# An antibody Fv against a MerR-type helix-turn-helix protein

## The starting interface

The starting design is an antibody Fv that sits across a largely helical surface of an HTH merR-type domain-containing protein from Bacillota. All structures and changes in binding described here come from computation, not measurement.

Target sequence: MESSSKDPVFSISVAARLVGTSIRVLRYYEEMGLITPYRTDGNTRLYSDHNIKKLKLVFLLQKEKEVNLSGIKIILGIIADQKMTDGKVKELLLKF

Starting design: VH: QVQLQHSGGGLEQPGGSLRISCAASGFTVGFYEMSWVRQAPGKGLQWVSTIRPGVDKTHYADSVRGRFTVSRDTSKNMVYLQMNSLRVEDTALYYCVKGPLTSAFWGQGTLVTVSS VL: DIQMTQSPATLSVSPGETVTLSCRASQSVLIELAWYRHKAGQAPMILVSGASTLQSGAPARFSGSGYGTEFTLTITSLQSEDFAVYYCLQSYNFPDTFGQGTKVEVK

Predicted structure:
Amino acid sequence: MESSSKDPVFSISVAARLVGTSIRVLRYYEEMGLITPYRTDGNTRLYSDHNIKKLKLVFLLQKEKEVNLSGIKIILGIIADQKMTDGKVKELLLKF
Amino acid sequence: QVQLQHSGGGLEQPGGSLRISCAASGFTVGFYEMSWVRQAPGKGLQWVSTIRPGVDKTHYADSVRGRFTVSRDTSKNMVYLQMNSLRVEDTALYYCVKGPLTSAFWGQGTLVTVSS
Amino acid sequence: DIQMTQSPATLSVSPGETVTLSCRASQSVLIELAWYRHKAGQAPMILVSGASTLQSGAPARFSGSGYGTEFTLTITSLQSEDFAVYYCLQSYNFPDTFGQGTKVEVK
């Protein structure tokens, strides 16, 4: 059965490995409002492919572009509002 | 090139105060979790405190809570540990550490000795 | 607080041997477990993060495994620089806690 990129399928441990970060960092980013993973009835976090892509962008902005967390939140908001493709986002980041 | 340069260590009396410092180069301290870890003579490693990125939320080991304060100055790219009401058991080599301890880069440490 | 218990406390072995060190957490830390090698006079060196991810600069003879409460570090073909103290560390919940250490010494 084919999955949507928004289907919440990854545990936090798997998400941390896919992104290349720690569980503690993922929980902190949720606390700061940068990501909203799905919560099961037992309050367990599940992440989608869409969440993983978003987190990888957050880390690129933080580590390579040295954007602070509030700036990243603004950039993510603009990307969503403008419905920017991954290719367009990548193109723009190369300029700056 | 990531580097962490320590300063401010030394000898102090019980009840005294001391501030130790960590100067960072190759990265901006404000974007990373920064921690202090210590090792007392003949003992293992002990986590002391962490300051988180963004809103500078702080965490402390029970043994130092209320006496030590971790802070940073992003304009100088510095991390500090203010140590008040020092005790003999605070004698240790203190390490400044970049990132969560599960993925950390460590400085060389600075020695703090507390004795009467 | 999460207690980390390492075993054995001391391990006497010869160069070239393969050894396995153990670390147990008092409650689940999922994969938030790291292994450090600490040689006297040097800063601790991270070997493994995320329970099983070998870190840049760590020799390939090191491997980690485990999930939840039970973790192991395996060192194949011990080299002279591997005679040191090894610590496991959890950072799942504050306070971050190290195990008491396993000293690996030459037989």

Numbering is sequential along each chain. Heavy-chain CDR-H1 rests on the target segment from Q62 to N68, and CDR-H2 meets target Y28 and E31. The light chain covers target S13, R17, S22, I23 and R27. Between the chains, target R24 forms salt bridges with heavy-chain E33 and light-chain D96. Each candidate derives from the best design so far, called the parent sequence, and its mutations are discarded unless stated otherwise.

## Contacts around the target's charged residues

The first candidate, heavy-chain Y32N/light-chain F94L, is predicted to hurt binding. In the parent sequence, these aromatic rings lie against target K63 and R24, respectively. Smaller residues may cover those long side chains less well, but the candidate yields no reliable pose to confirm this.

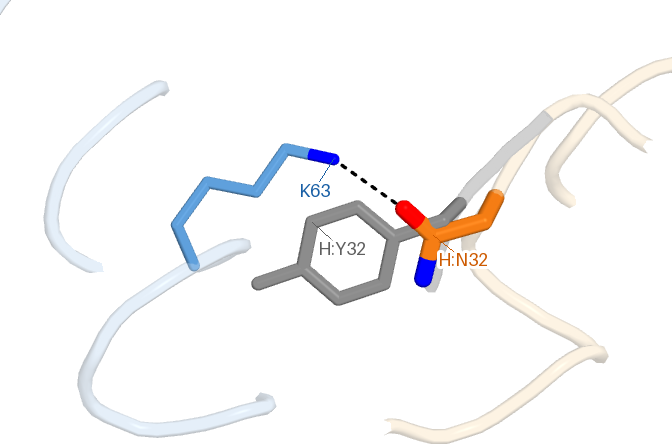
Heavy-chain Y32N beside target K63, with the old side chain gray, the new one orange and the target blue. Each close-up shows one of several predicted models, with close polar atoms joined by dashes; some don't hold up in repeat predictions, and the text doesn't count them.

Consider heavy-chain G54D/light-chain I31L. Relative to the parent sequence, predicted affinity is essentially unchanged. The aspartate, like the glycine, only grazes the target near L69, while the leucine loosens the packing against target S13 and R17. New polar contacts from heavy-chain E33 and R52 may offset this.

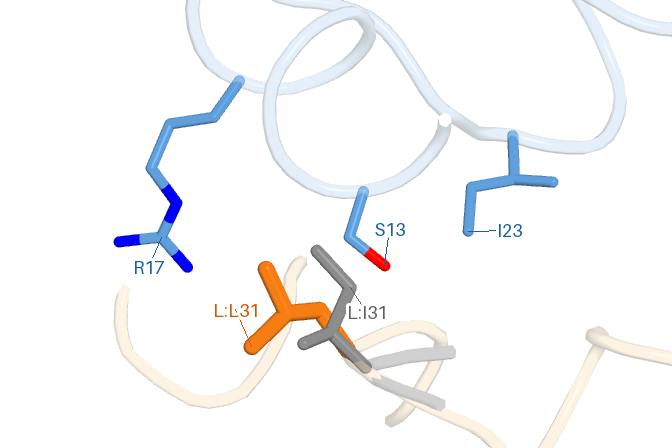
Light-chain I31L with target S13, R17 and I23.

After light-chain G50Y/D96Q, the modelled interface is far less stable. The glutamine removes a negative charge that pairs with target R24, and the tyrosine adds a rigid ring where the glycine backbone bonds to target R17. Either could be responsible, and the complex cannot be placed with confidence.

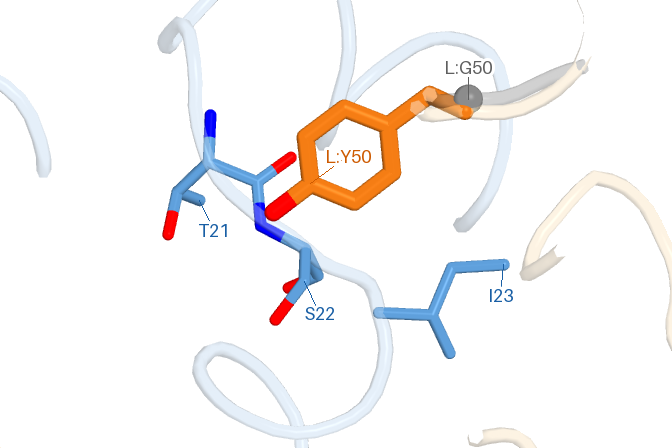
Light-chain G50Y, overlaid on the parent pose, near target T21, S22 and I23.

With heavy-chain F31R/light-chain F94Y, the Fv is expected to bind much less strongly. Heavy-chain F31 originally lies along target Q62 and E66 to N68, and light-chain F94 against target R24. The added charge or hydroxyl may fit poorly, although no dependable structure shows how.

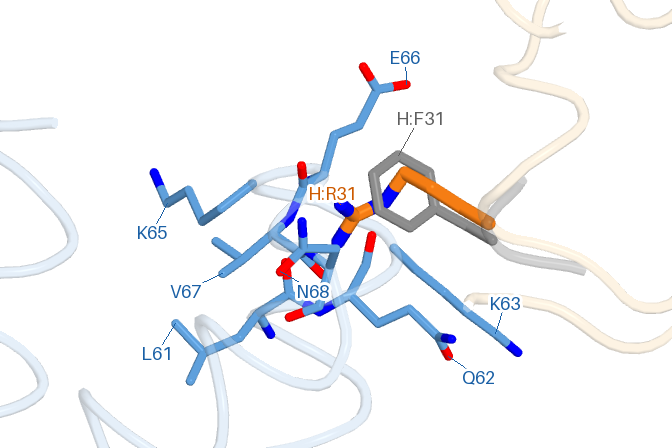
Heavy-chain F31R, overlaid on the parent pose, near target Q62, E66, V67 and N68.

Heavy-chain K57R/light-chain S91G neither helps nor hurts computed binding appreciably. Arginine preserves the salt bridge to target E31. Light-chain residue 91 bonds to target R24 through its backbone, which glycine can do as readily as serine.

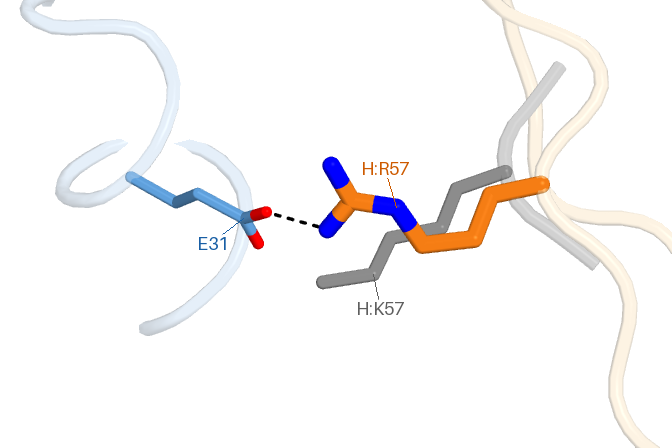
Heavy-chain K57R opposite target E31.

## CDR-H1 and CDR-L2

Consider heavy-chain F31N, which raises predicted affinity relative to the parent sequence. Asparagine keeps the contacts with target Q62 and exchanges the ring's other packing for hydrogen bonds to the backbone of target V67 and L69. A small amide plausibly suits this accessible backbone better than a ring does. Nearby, heavy-chain E33 replaces P53 in bonding to target Y28, and heavy-chain R52 replaces K57 in pairing with target E31. The mutation is carried forward.

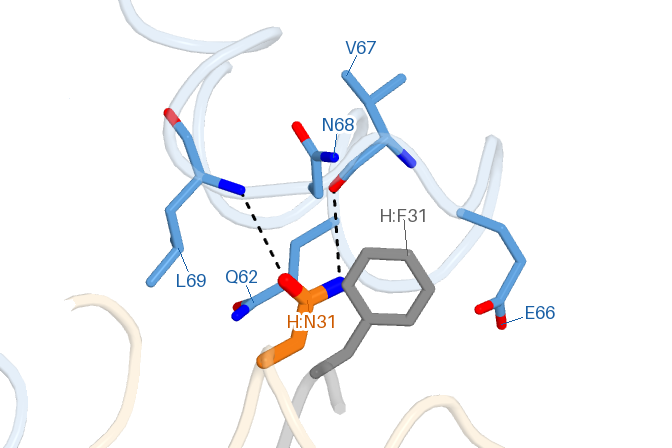
Heavy-chain F31N with target Q62 and E66 to L69.

The interface after light-chain G50Q is predicted to be about as stable as before. The backbone bond to target R17 persists, and glutamine adds a bond to the backbone of target T21. Losses elsewhere, including the bond from heavy-chain N31 to target L69, may cancel that gain.

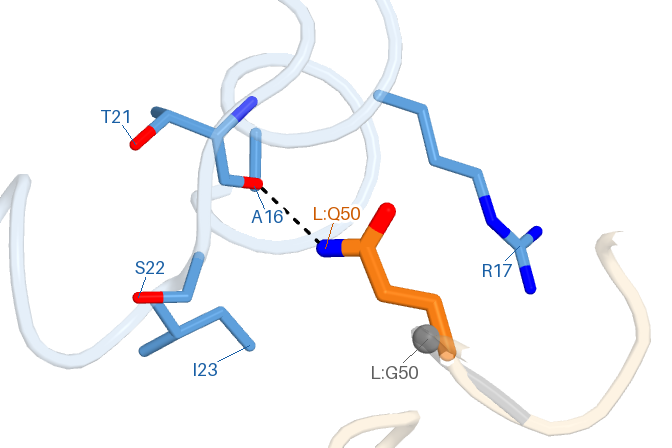
Light-chain G50Q near target A16, R17 and T21.

## CDR-H2 and the surface around target Y28

If the Fv carries heavy-chain P53F/G54F, it is expected to bind more strongly. Previously, the proline touches target Y28 and M32, and the glycine hardly reaches the target. Now heavy-chain F53 lies against target V25, Y28, Y29 and Q62, while heavy-chain F54 reaches a patch including target Y29, L34, L69 and I72. Covering this largely hydrophobic surface probably outweighs the loss of bonds from heavy-chain N31 to target V67 and L69. Both mutations are carried forward, although this candidate does not separate their contributions.

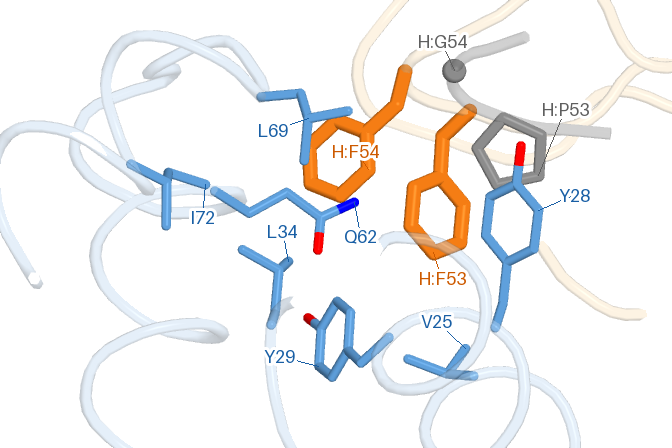
Heavy-chain P53F/G54F among target V25, Y28, Y29, L34, Q62, L69 and I72.

## The target helix at I23 and loop at E66

Light-chain Y92F has no clear effect on predicted binding. Phenylalanine retains the packing against target I23 and R27 and the backbone bond to R27, so the hydroxyl appears dispensable.

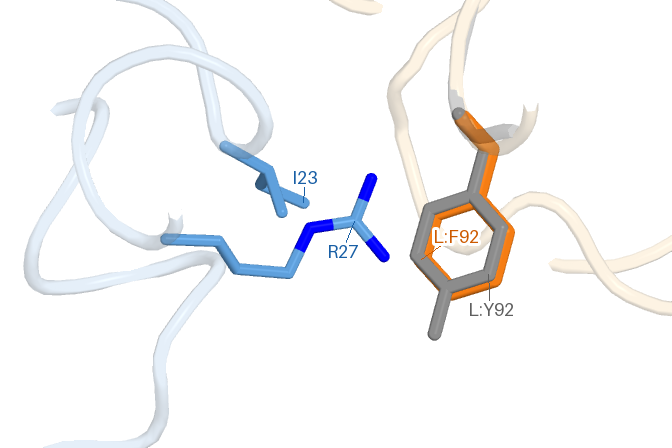
Light-chain Y92F beside target I23 and R27.

Consider heavy-chain Y32H/light-chain E32D. Computed affinity rises above that of the parent sequence. Histidine rests against target K63 as tyrosine does. Aspartate keeps the contacts with target S22 and I23 and adds a hydrogen bond to the backbone of target R24. The shorter acid may better meet the free backbone amides at the start of this helix, though its effect is not isolated. Heavy-chain N31 also regains its bond to target V67. Both mutations join the parent sequence.

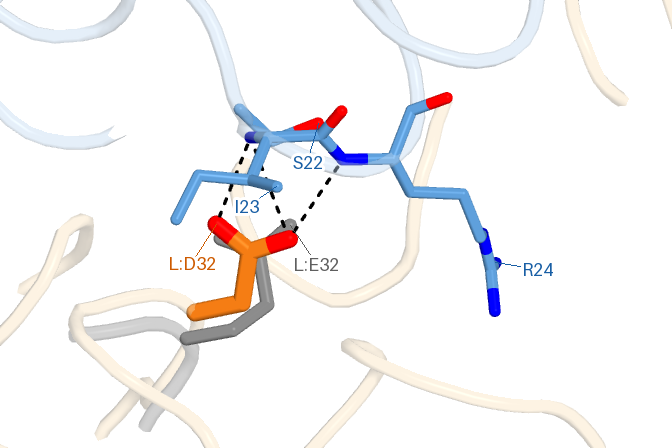
Light-chain E32D with target S22, I23 and R24.

After heavy-chain R52D/light-chain L30E, the interface is predicted to be far less stable. Although the arginine sits near the like charge of target R24, it also covers target Y28, whereas aspartate makes no lasting contact. The glutamate gives up leucine's packing against target I23 and only brushes target R45. The Fv shifts, and CDR-H1 loses hydrogen bonds to target Q62 and E66, suggesting that the original packing helps hold its orientation.

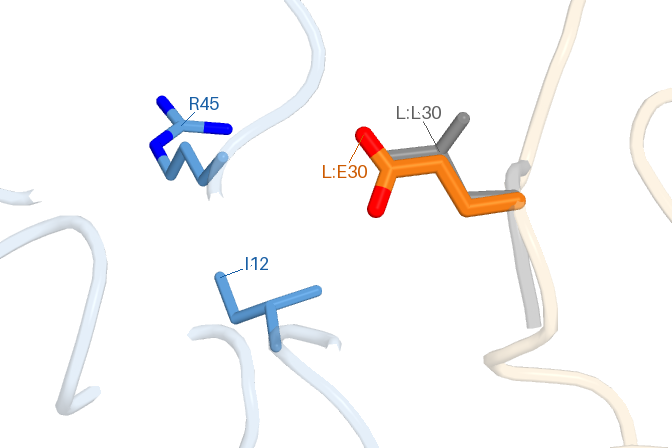
Light-chain L30E near target I12 and R45, with the parent Fv overlaid on the candidate's pose.

With heavy-chain T102G/light-chain D32Y, the Fv is expected to bind much more weakly. The CDR-H3 threonine only skims target S22, while the aspartate bonds to the backbone of target I23 and R24. Losing the aspartate seems the likelier cause, but no trustworthy pose supports that inference.

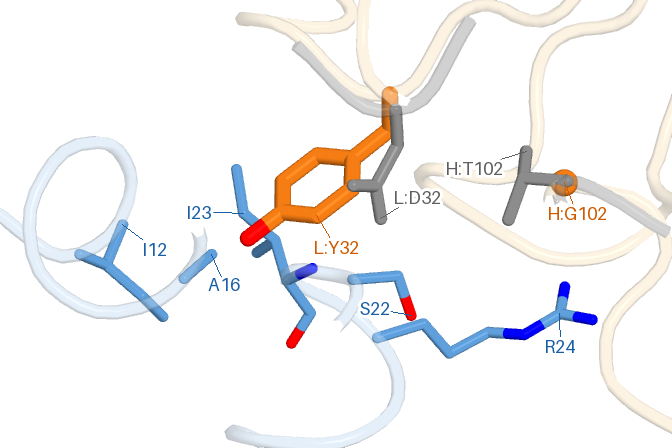
Heavy-chain T102G/light-chain D32Y, overlaid on the parent pose, near target S22, I23 and R24.

Heavy-chain N31S/F54G leaves predicted binding about the same. Serine keeps the backbone bond to target Q62 and bonds to the backbone of target E66, a residue that heavy-chain H32 now also engages. Glycine surrenders nearly all the ring's broad packing, and the contacts do not fully explain why this costs so little. Either the new polar bonds compensate, or heavy-chain F53 supplies much of the earlier CDR-H2 gain.

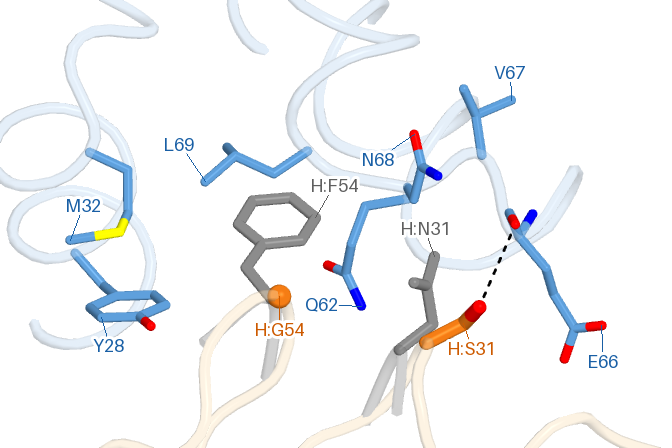
Heavy-chain N31S/F54G with target Y28, M32, Q62 and E66 to L69.

Consider heavy-chain T28I/light-chain D32Y. Predicted affinity falls far below that of the parent sequence. Isoleucine still touches target E66 but loses threonine's hydrogen bonds to it. Tyrosine keeps the bond to the target backbone at I23 but not at R24, and heavy-chain F54 loses contact with target Y29 and L34. Both candidates containing light-chain D32Y fare badly, which implicates it without isolating it.

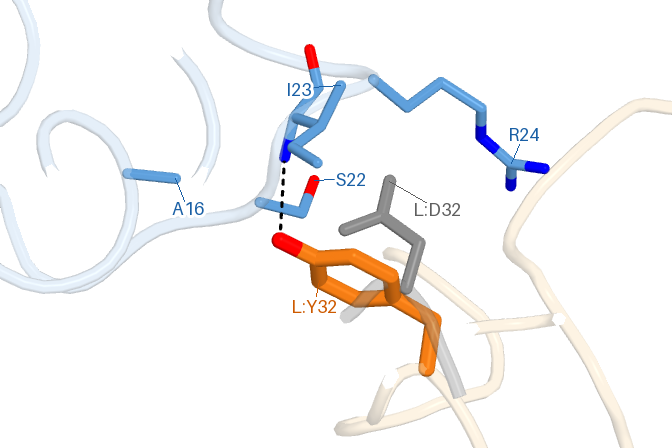
Light-chain D32Y with target A16, S22, I23 and R24.

## Light-chain contacts at target R24 and their heavy-chain counterparts

The modelled interface after heavy-chain F53W/light-chain F94D is much less stable. Tryptophan may be too large for the site by target V25, Y28 and Y29. Aspartate offers target R24 an opposite charge but removes the ring that lies against it. Without a credible pose, these explanations remain open.

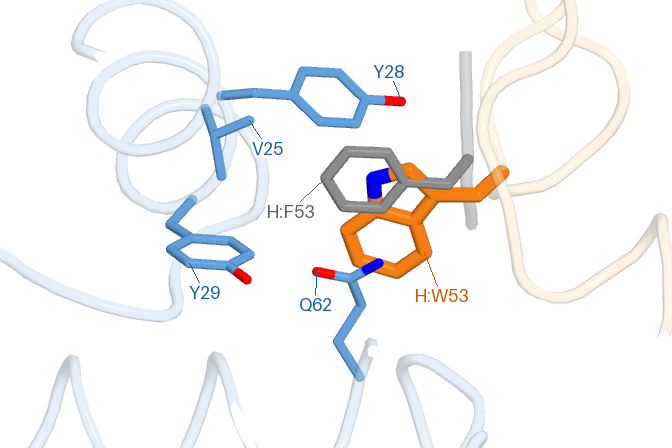
Heavy-chain F53W, overlaid on the parent pose, among target V25, Y28, Y29 and Q62.

If given light-chain L30W/D32T, the Fv is expected to bind far less strongly. Tryptophan may crowd the spot where leucine meets target I23, and threonine lacks the carboxylate that bonds to the adjacent target backbone. The new contacts are uncertain because no clear binding arrangement emerges.

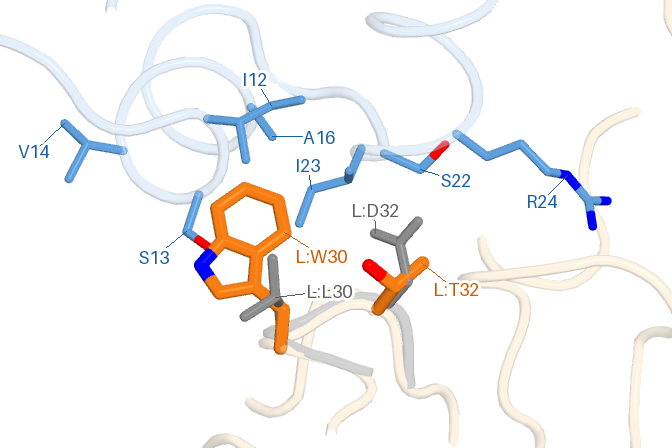
Light-chain L30W/D32T, overlaid on the parent pose, near target I12, S13, S22, I23 and R24.

Heavy-chain N31L/light-chain D96Q greatly hurts computed binding. Leucine cannot reproduce asparagine's side-chain bonds to the backbone of target Q62 and V67, and glutamine cannot form a salt bridge with target R24. The pose is again unresolved, but the poor showing of both candidates with light-chain D96Q suggests that this charge matters.

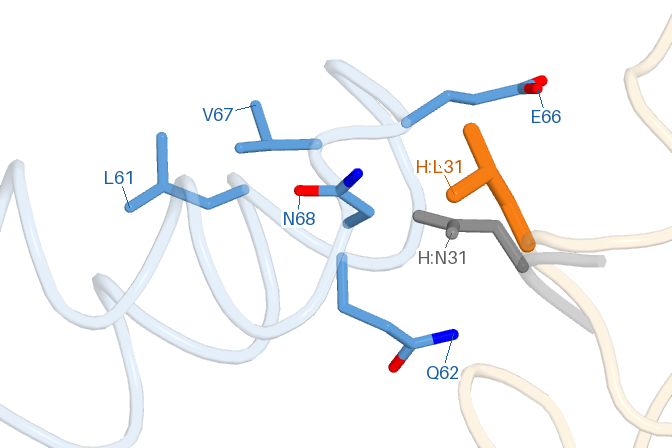
Heavy-chain N31L, overlaid on the parent pose, near target Q62, E66, V67 and N68.

## The interface as a whole

The best design combines heavy-chain F31N/Y32H/P53F/G54F with light-chain E32D. Its interface is modelled with confidence, and it is predicted to bind far better than the starting design.

Final design: VH: QVQLQHSGGGLEQPGGSLRISCAASGFTVGNHEMSWVRQAPGKGLQWVSTIRFFVDKTHYADSVRGRFTVSRDTSKNMVYLQMNSLRVEDTALYYCVKGPLTSAFWGQGTLVTVSS VL: DIQMTQSPATLSVSPGETVTLSCRASQSVLIDLAWYRHKAGQAPMILVSGASTLQSGAPARFSGSGYGTEFTLTITSLQSEDFAVYYCLQSYNFPDTFGQGTKVEVK

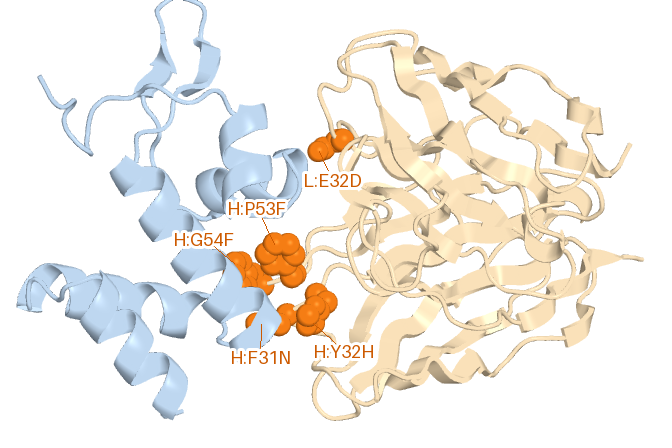
The final complex, with the target pale blue, the Fv pale orange and side chains that differ from the start as orange spheres.

The predictions favor acidic residues around target R24: heavy-chain E33 and light-chain D96 for its charge, and a short aspartate at light-chain 32 for the backbone of target I23 and R24. At heavy-chain 31 they favor a small polar side chain that bonds to the target loop, the only gain traced to a single mutation. The hydrophobic surface around target Y28 and Y29 appears to suit phenylalanine at heavy-chain 53, with a less certain need for a ring at 54.

Conservative changes at heavy-chain 57 and light-chain 91 and 92 appear tolerated, as does glutamine at light-chain 50. The predictions disfavor neutralizing light-chain D32 or D96, replacing light-chain L30 or F94, and reversing the charge of heavy-chain R52, although each of these cautions rests on paired mutations.